Student: What surface of the target does this minibinder cover?

Tutor: A patch of loops and helices on phosphohistidine phosphatase SixA from Marinimicrobium, mixing charged and nonpolar side chains. All structures and outcomes here are computed predictions, with no lab measurement behind them.

Student: The target is MKTLFIMRHGQAQTKASSDAERPLTARGEADVERVANALSDELSDLDQLWVSPYRRARQTAAIVNQVLGRGAEPVETELLTPEADLEALCAQLQACEEDNLMLVSHMPLVGDLIHYLTGAEPGRYTMGTASVACLTLDVVAGGVGELRWLRHRED

The starting binder, our first working design, is SDREEALKIGREGVEENKKLAKIFGDAETFDEKEGKKKVEEYIDKNSNLPFEELIDKLLRYLQRIGF

Folding the sequences together gives this model.
Amino acid sequence: MKTLFIMRHGQAQTKASSDAERPLTARGEADVERVANALSDELSDLDQLWVSPYRRARQTAAIVNQVLGRGAEPVETELLTPEADLEALCAQLQACEEDNLMLVSHMPLVGDLIHYLTGAEPGRYTMGTASVACLTLDVVAGGVGELRWLRHRED
Amino acid sequence: SDREEALKIGREGVEENKKLAKIFGDAETFDEKEGKKKVEEYIDKNSNLPFEELIDKLLRYLQRIGF
């Protein structure tokens, strides 16, 4: 059984040289730190943290690692970019032998993934910035995952 | 026209995402006028796409950039 933590990056600035280079706002950084602290028990046994190469996601993952005291670097992957191929992501998750994974990514992908894995109607679960969803799965396949909880930045 | 219908759909999408921003405590940074400007710019830049593809890509683009 896998436990999958899916996090949308923190609030990001609207202006930058490109979308991929948009950094977190100061509130985005504070939100991520607060959420990571609140979830430190739940996240204490992460095997890997996968992250989009976009700056706002990398900054989010770095803050989570710092709060958790993790020494292992996040695994950067193009499979977590905003418009990455959902089937390719699911295939890679299925191929991974680790049981406790965190993904730091973006809308719309995080929403697509949650709804695909749970079988919920699109829009059933919404992901704000710094929201974290916890899913448990026996296999990485549509409609067979269970949403354990969904935590938002101000919960 | 397809353009006017796409504008309507995109602008309504921005309005809906503003409502979500309020729910998540993000309302003070949500610039609805800028979002609607991005809708028009995207539609005009991508007017060669089939209508259904244009709408799907527009709404996903807005989510990516925060509108």
């Amino acid at each position: 059984m896998k436990t999958l933590f899916i996090m949308r990056h923190g609030q990001a600035q609207t202006k930058a040289s490109s979308d991929a280079e948009r950094p977190l706002t100061a509130r985005g950084e504070a939100d991520v730190e607060r959420v990571a602290n609140a979830l430190s028990d739940e996240l204490s046994d992460l095997d890997q943290l996968w992250v989009s190469p976009y700056r706002r996601a990398r900054q989010t993952a770095a803050i989570v690692n710092q709060v958790l005291g993790r020494g292992a670097e996040p695994v950067e992957t193009e499979l977590l970019t905003p418009e990455a191929d959902l089937e390719a992501l699911c295939a890679q998750l299925q191929a991974c032998e680790e049981d406790n994974l965190m993904l730091v990514s973006h809308m719309p992908l995080v929403g697509d993934l949650i709804h695909y894995l749970t079988g919920a109607e699109p829009g059933r679960y919404t992901m704000g910035t710094a929201s974290v969803a916890c899913l448990t799965l026996d296999v990485v396949a549509g409609g067979v995952g269970e949403l354990r909880w969904l935590r938002h930045r101000e919960d | 026209s397809d353009r006017e219908e796409a504008l309507k759909i995109g602008r309504e999408g921005v309005e809906e995402n503003k409502k979500l921003a309020k729910i998540f405590g993000d309302a003070e940074t949500f610039d609805e006028k800028e979002g609607k400007k991005k809708v028009e710019e995207y539609i005009d830049k991508n007017s060669n796409l089939p209508f259904e593809e244009l709408i799907d890509k527009l709404l996903r683009y807005l989510q990516r950039i925060g509108f």

Binder R60, in helix 3, touches target P108 and salt-bridges target D112. Does the replacement R60Q strengthen, weaken or preserve binding?

Tutor: Weakens it, by this prediction. No reliable pose emerges, perhaps because neutral glutamine cannot keep the charge pair.

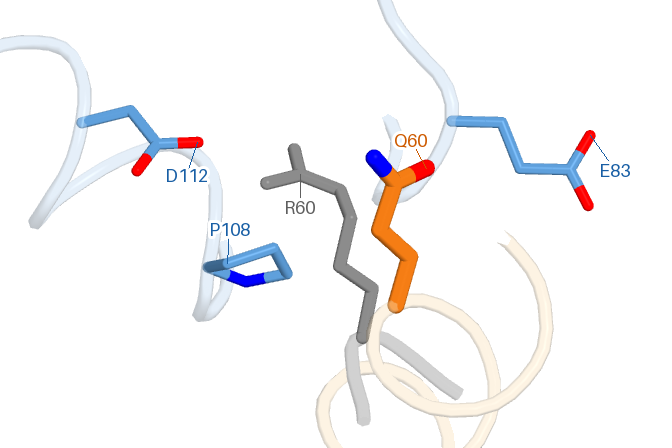
R60Q, with the old side chain gray, the new one orange, and target E83, P108 and D112 blue. These views use one predicted model apiece and draw its polar contacts as dashes; some don't hold up in repeat predictions, and the text doesn't count them.

Student: In helix 1, L20 touches target T126; in helix 3, Q63 meets target M107 and P108. Does L20V/Q63M hold more firmly?

Tutor: No, less firmly, as modelled. The variant's placement is uncertain, and neither replacement can be blamed alone.

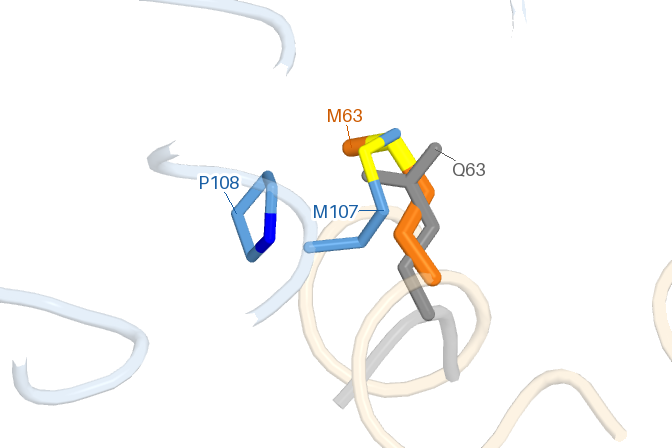
Q63M beside target M107 and P108.

Student: Binder loop residue D26 salt-bridges target R27. Claim: D26I binds better. Agree or disagree?

Tutor: Disagree; it is predicted to bind worse, with no dependable pose. Isoleucine probably suits this charged neighbourhood poorly.

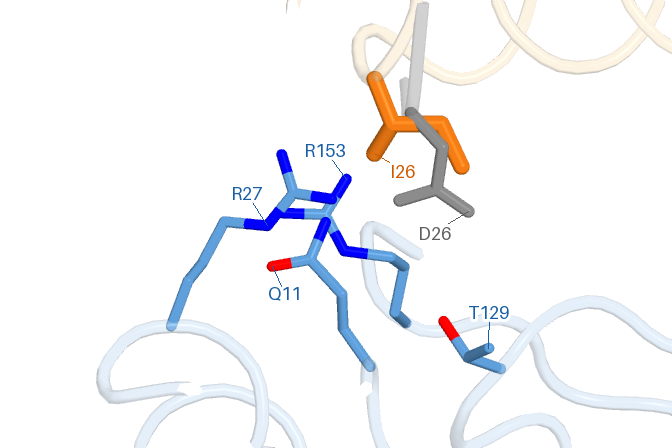
D26I overlaid on the earlier pose, near target Q11 and R27.

Student: R64, in helix 3, pairs with target D19 and rests against target P82. Would R64Y tighten or loosen the grip?

Tutor: Loosen it, as computed. The docking is uncertain; a rigid aromatic ring may fit badly here.

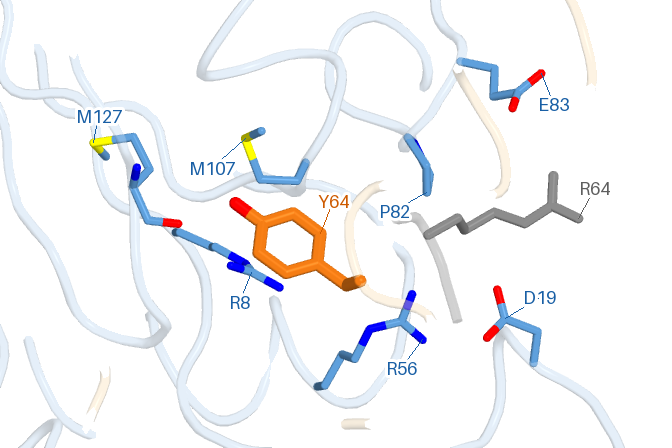
R64Y overlaid on the earlier pose, near target D19 and P82.

Student: Q63M/R64S changes the neighbours of target M107, P108, D19 and P82. Does binding go down?

Tutor: No, predicted binding rises greatly, making this the working design. M63 keeps both contacts, while S64 touches target P82 and makes a backbone hydrogen bond to target R56. Binder E28 gains a hydrogen bond to target Q11, and I65 gains packing against target D19 and a backbone bond to target R22. Methionine may suit the nonpolar patch while small serine lets the helix settle, but their contributions are not separated.

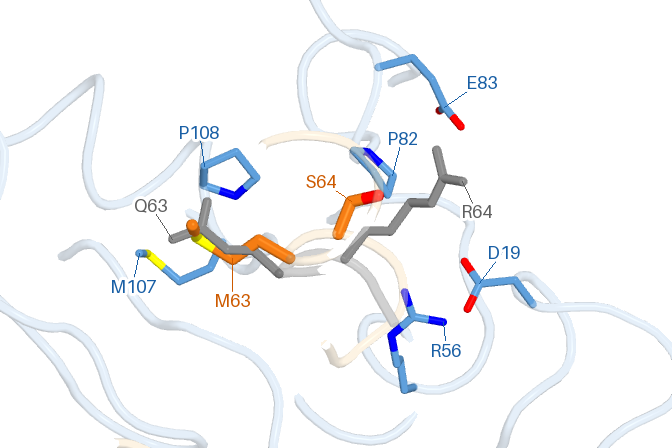
Q63M/R64S among target R56, P82, M107 and P108.

Student: L20 now only grazes target T126, and I65, in helix 3, meets target D19 and R22. Is L20F/I65M deleterious?

Tutor: Yes, severely, in the prediction. No credible pose remains to show which change of shape matters.

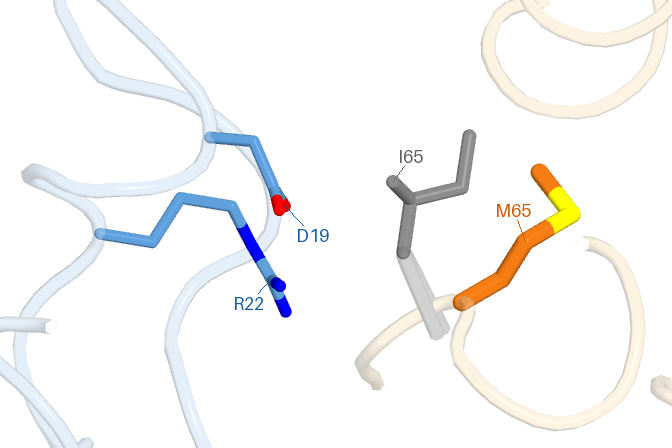
I65M beside target D19 and R22.

Student: R60 still meets target P108 and D112. What is your estimate for R60V?

Tutor: Much weaker predicted binding, with no settled pose. Like glutamine, valine lacks the charge, suggesting the salt bridge matters.

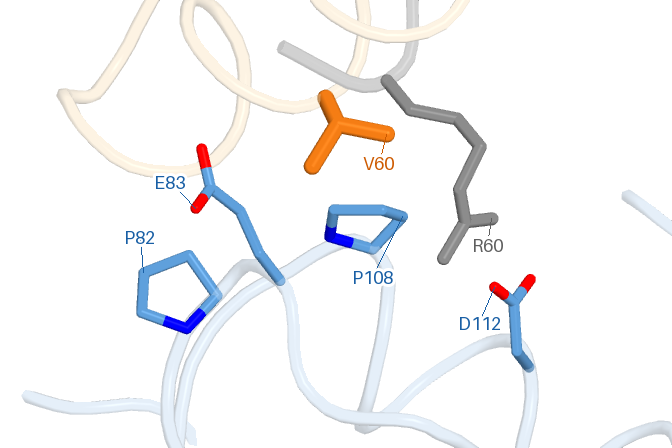
R60V near target P108 and D112.

Student: D26 now bonds with target Q11, T129 and R27, and I65 still meets target D19 and R22. Does D26E/I65W hold more firmly?

Tutor: No, far less firmly, as modelled, and its placement is unclear. Either larger side chain could crowd its site.

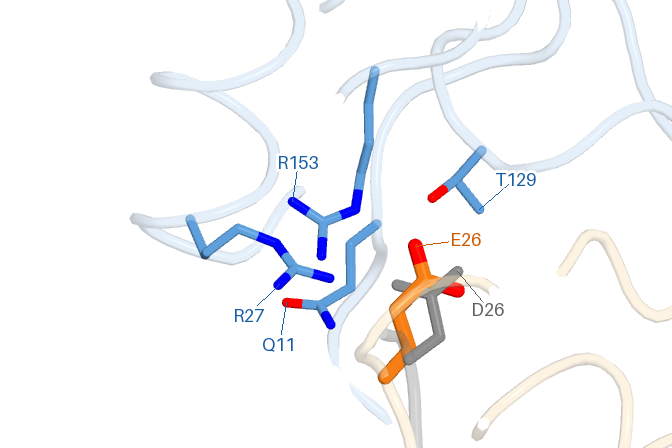
D26E overlaid on the earlier pose, near target Q11, R27 and T129.

Student: D26E/M63E combines that loop replacement with a change against target M107 and P108. Would you agree it binds better?

Tutor: I disagree; computed binding is far worse, without a trustworthy pose. Charge against a nonpolar patch is plausibly costly, though D26E may contribute.

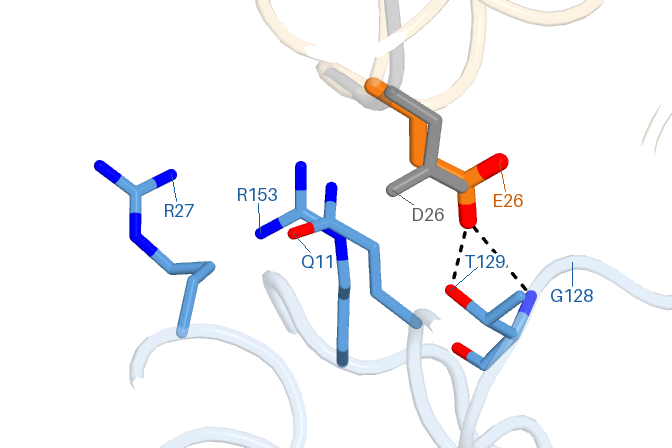
D26E near target Q11, R27 and R153.

Student: Would L20H, at that glancing contact with target T126, tighten or loosen the grip?

Tutor: Loosen it greatly, by prediction. Histidine still only brushes target T126, but D26 switches from target R27 to R153, and E28 loses target Q11. The local contact doesn't explain this; the effect may be indirect.

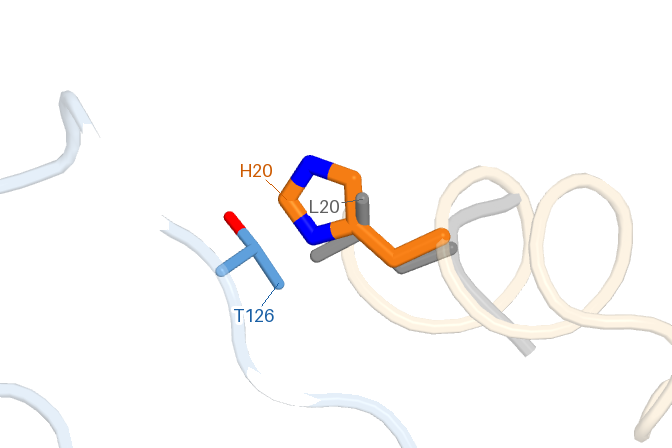
L20H beside target T126.

Student: F24, in helix 1, lies against target T126, G128 and H152, with a backbone bond to target R153. Does binding fall with F24R/D26S, which also replaces target R27's partner?

Tutor: Yes, predicted binding falls steeply, leaving no reliable pose. Losing aromatic packing, negative charge or both could be responsible.

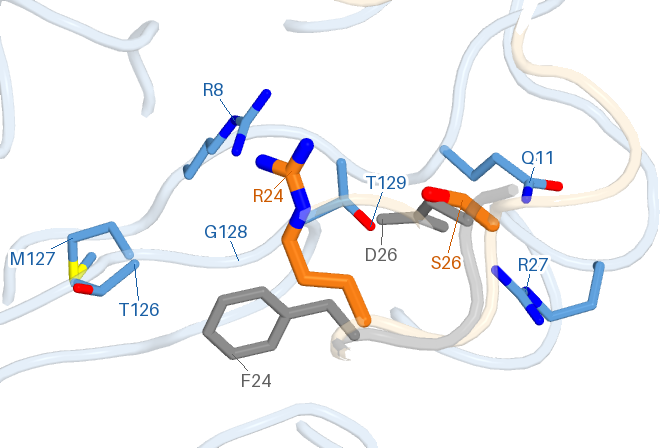
F24R/D26S overlaid on the earlier pose, near target R27, T126 and G128.

Student: I65 has that backbone bond to target R22. Is I65P deleterious?

Tutor: Yes, strongly, as computed. The docking is unresolved; proline lacks a backbone NH and may distort the helix.

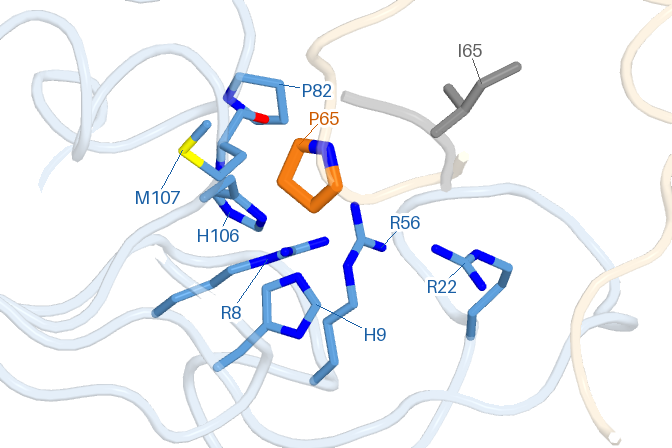
I65P overlaid on the earlier pose, near target R22, R56 and P82.

Student: Binder loop residue G25 makes a backbone bond to target R27. Does G25E strengthen, weaken or preserve binding?

Tutor: Weakens it greatly, by this prediction, with no clear placement. The turn may need glycine's backbone freedom.

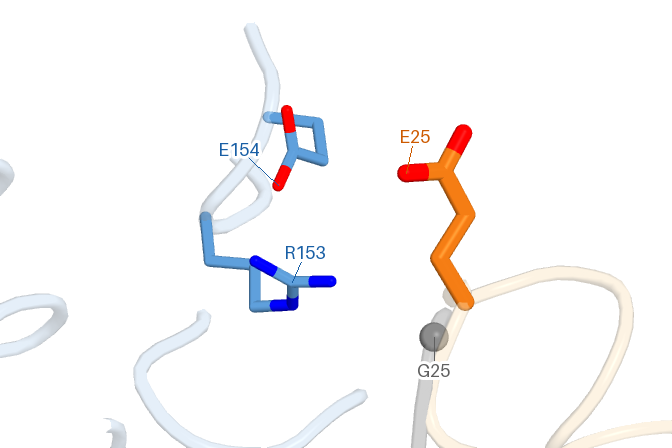
G25E near target R153 and E154.

Student: In the binder's loops, E28 bonds to target Q11 and G66 skims target R22. Does E28K/G66P hold more firmly?

Tutor: No, far less firmly, as modelled, and no convincing pose appears. Charge reversal or a stiffened backbone could each hurt.

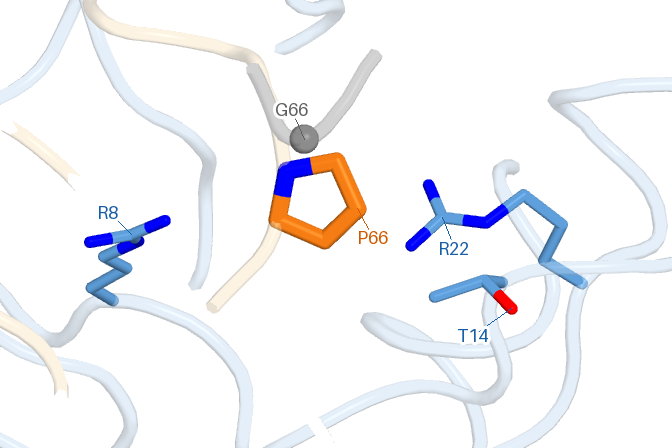
G66P near target R8, T14 and R22.

Student: I43, in helix 2, has no consistent target contact, while M63 touches target M107 and P108. Claim: I43V/M63Q binds better.

Tutor: Disagree; it is predicted to bind worse. V43 stays off the interface and Q63 keeps both neighbours. That hints methionine suits the patch better, though I43V could affect the fold.

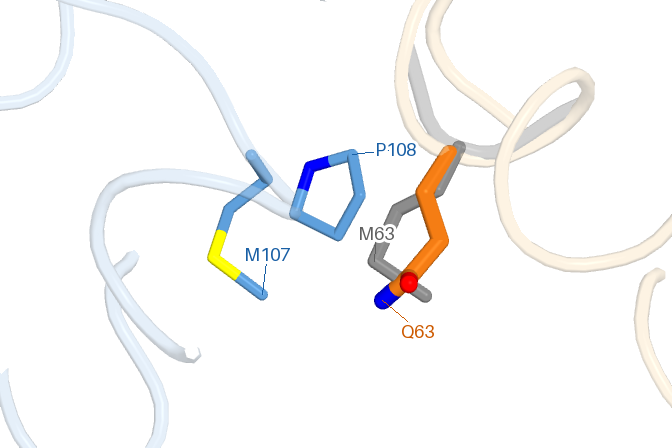
M63Q beside target M107 and P108.

Student: F24 covers target T126, G128 and H152, and R60 pairs with target D112. Would F24H/R60F tighten the grip?

Tutor: It loosens the computed grip greatly, and the pose is uncertain. Losing arginine fits the earlier results, and a more polar ring at 24 may add to the cost.

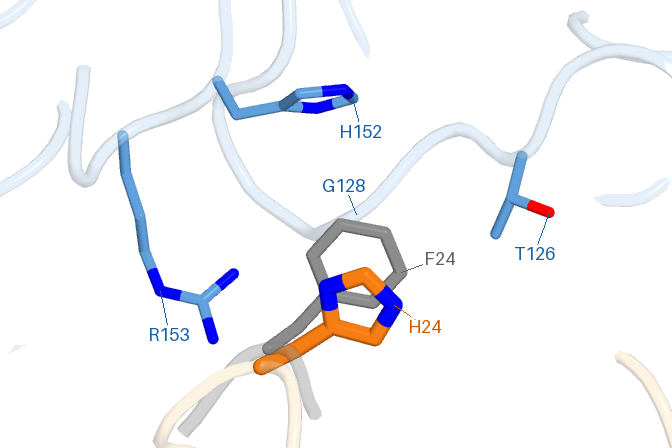
F24H near target T126, G128 and H152.

Student: E28 hydrogen-bonds to target Q11. Does binding go down after E28D?

Tutor: No, predicted binding goes up, and E28D joins the working design. D28 keeps the same bond, so contacts don't explain the gain; a shorter side chain may be easier to hold still.

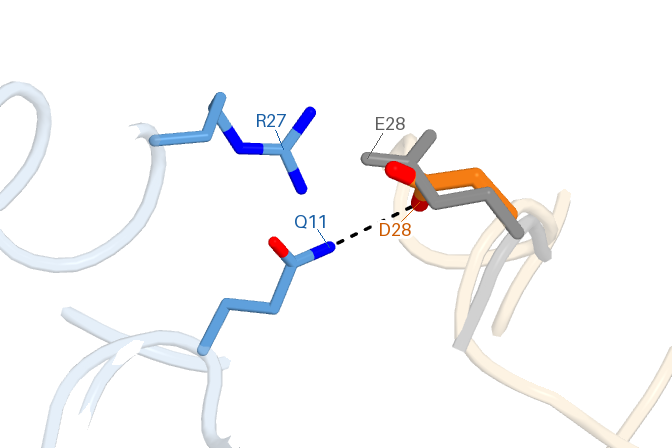
E28D beside target Q11 and R27.

Student: S64 meets target R56 and P82, and I65 meets target D19 and R22. Is S64P/I65M deleterious?

Tutor: Yes, highly, in the prediction, with no dependable pose. Proline may disrupt helix 3, although I65M appears in another poor variant too.

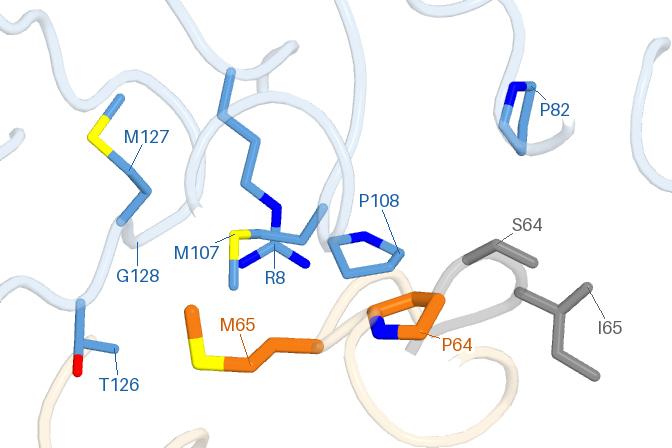
S64P/I65M overlaid on the earlier pose, near target P82 and M107.

Student: Binder loop residue T29 rests against target Q11. What is your estimate for T29V?

Tutor: It strengthens predicted binding and is carried forward. V29 keeps that contact and adds a backbone bond to target T14, which binder F67 now touches. D26 trades target R27 for R153, while D28 takes up target R27. M63 loses target M107, and S64 its bond to target R56. Valine may favor a loop arrangement that pairs both aspartates with arginines.

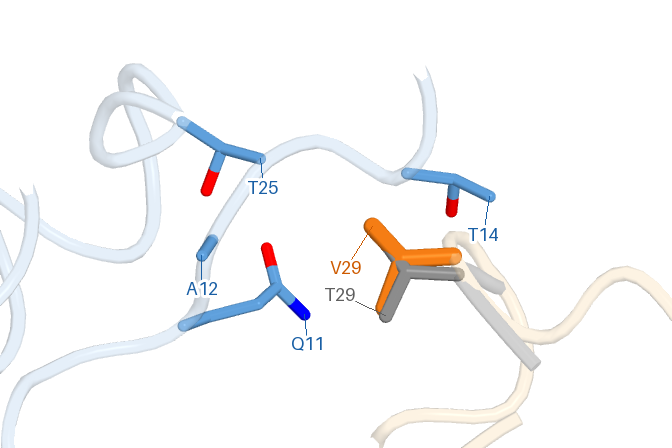
T29V near target Q11 and T14.

Student: Which design is best overall?

Tutor: The one carrying E28D/T29V/Q63M/R64S, predicted to bind far better than the start, with a confidently modelled interface: SDREEALKIGREGVEENKKLAKIFGDADVFDEKEGKKKVEEYIDKNSNLPFEELIDKLLRYLMSIGF

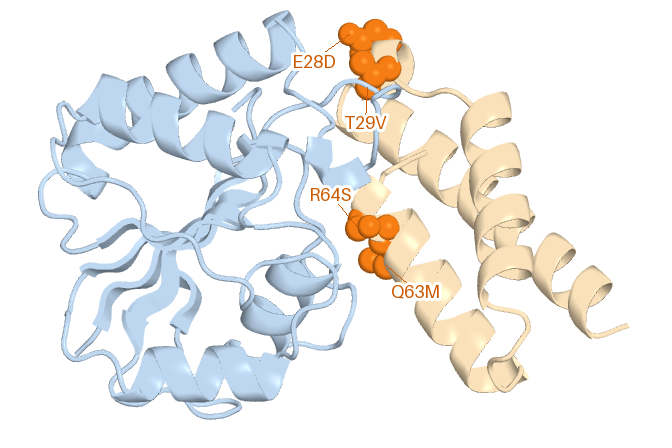
The final complex, with the target pale blue, the binder pale orange and side chains changed from the start as orange spheres.

Student: What does this target want from a binder?

Tutor: The predictions favor aromatic F24 against target T126, G128 and H152, followed by flexible G25. They favor short acidic side chains at 26 and 28, facing target Q11, R153 and R27, and valine at 29 beside target Q11 and T14. Binder E34 and F67 also lie against target T14.

In helix 3, they favor arginine at 60 for target D112, methionine at 63 against target P108, small serine at 64 by target P82, and isoleucine at 65 with its backbone bond to target R22. Support for F24, M63 and S64 comes from paired replacements, so it is less direct.

They disfavor proline at 64 through 66, most clearly at 65, along with removing the charge at 26 or 60, putting glutamate at 25, and replacing L20, however light its contact looks.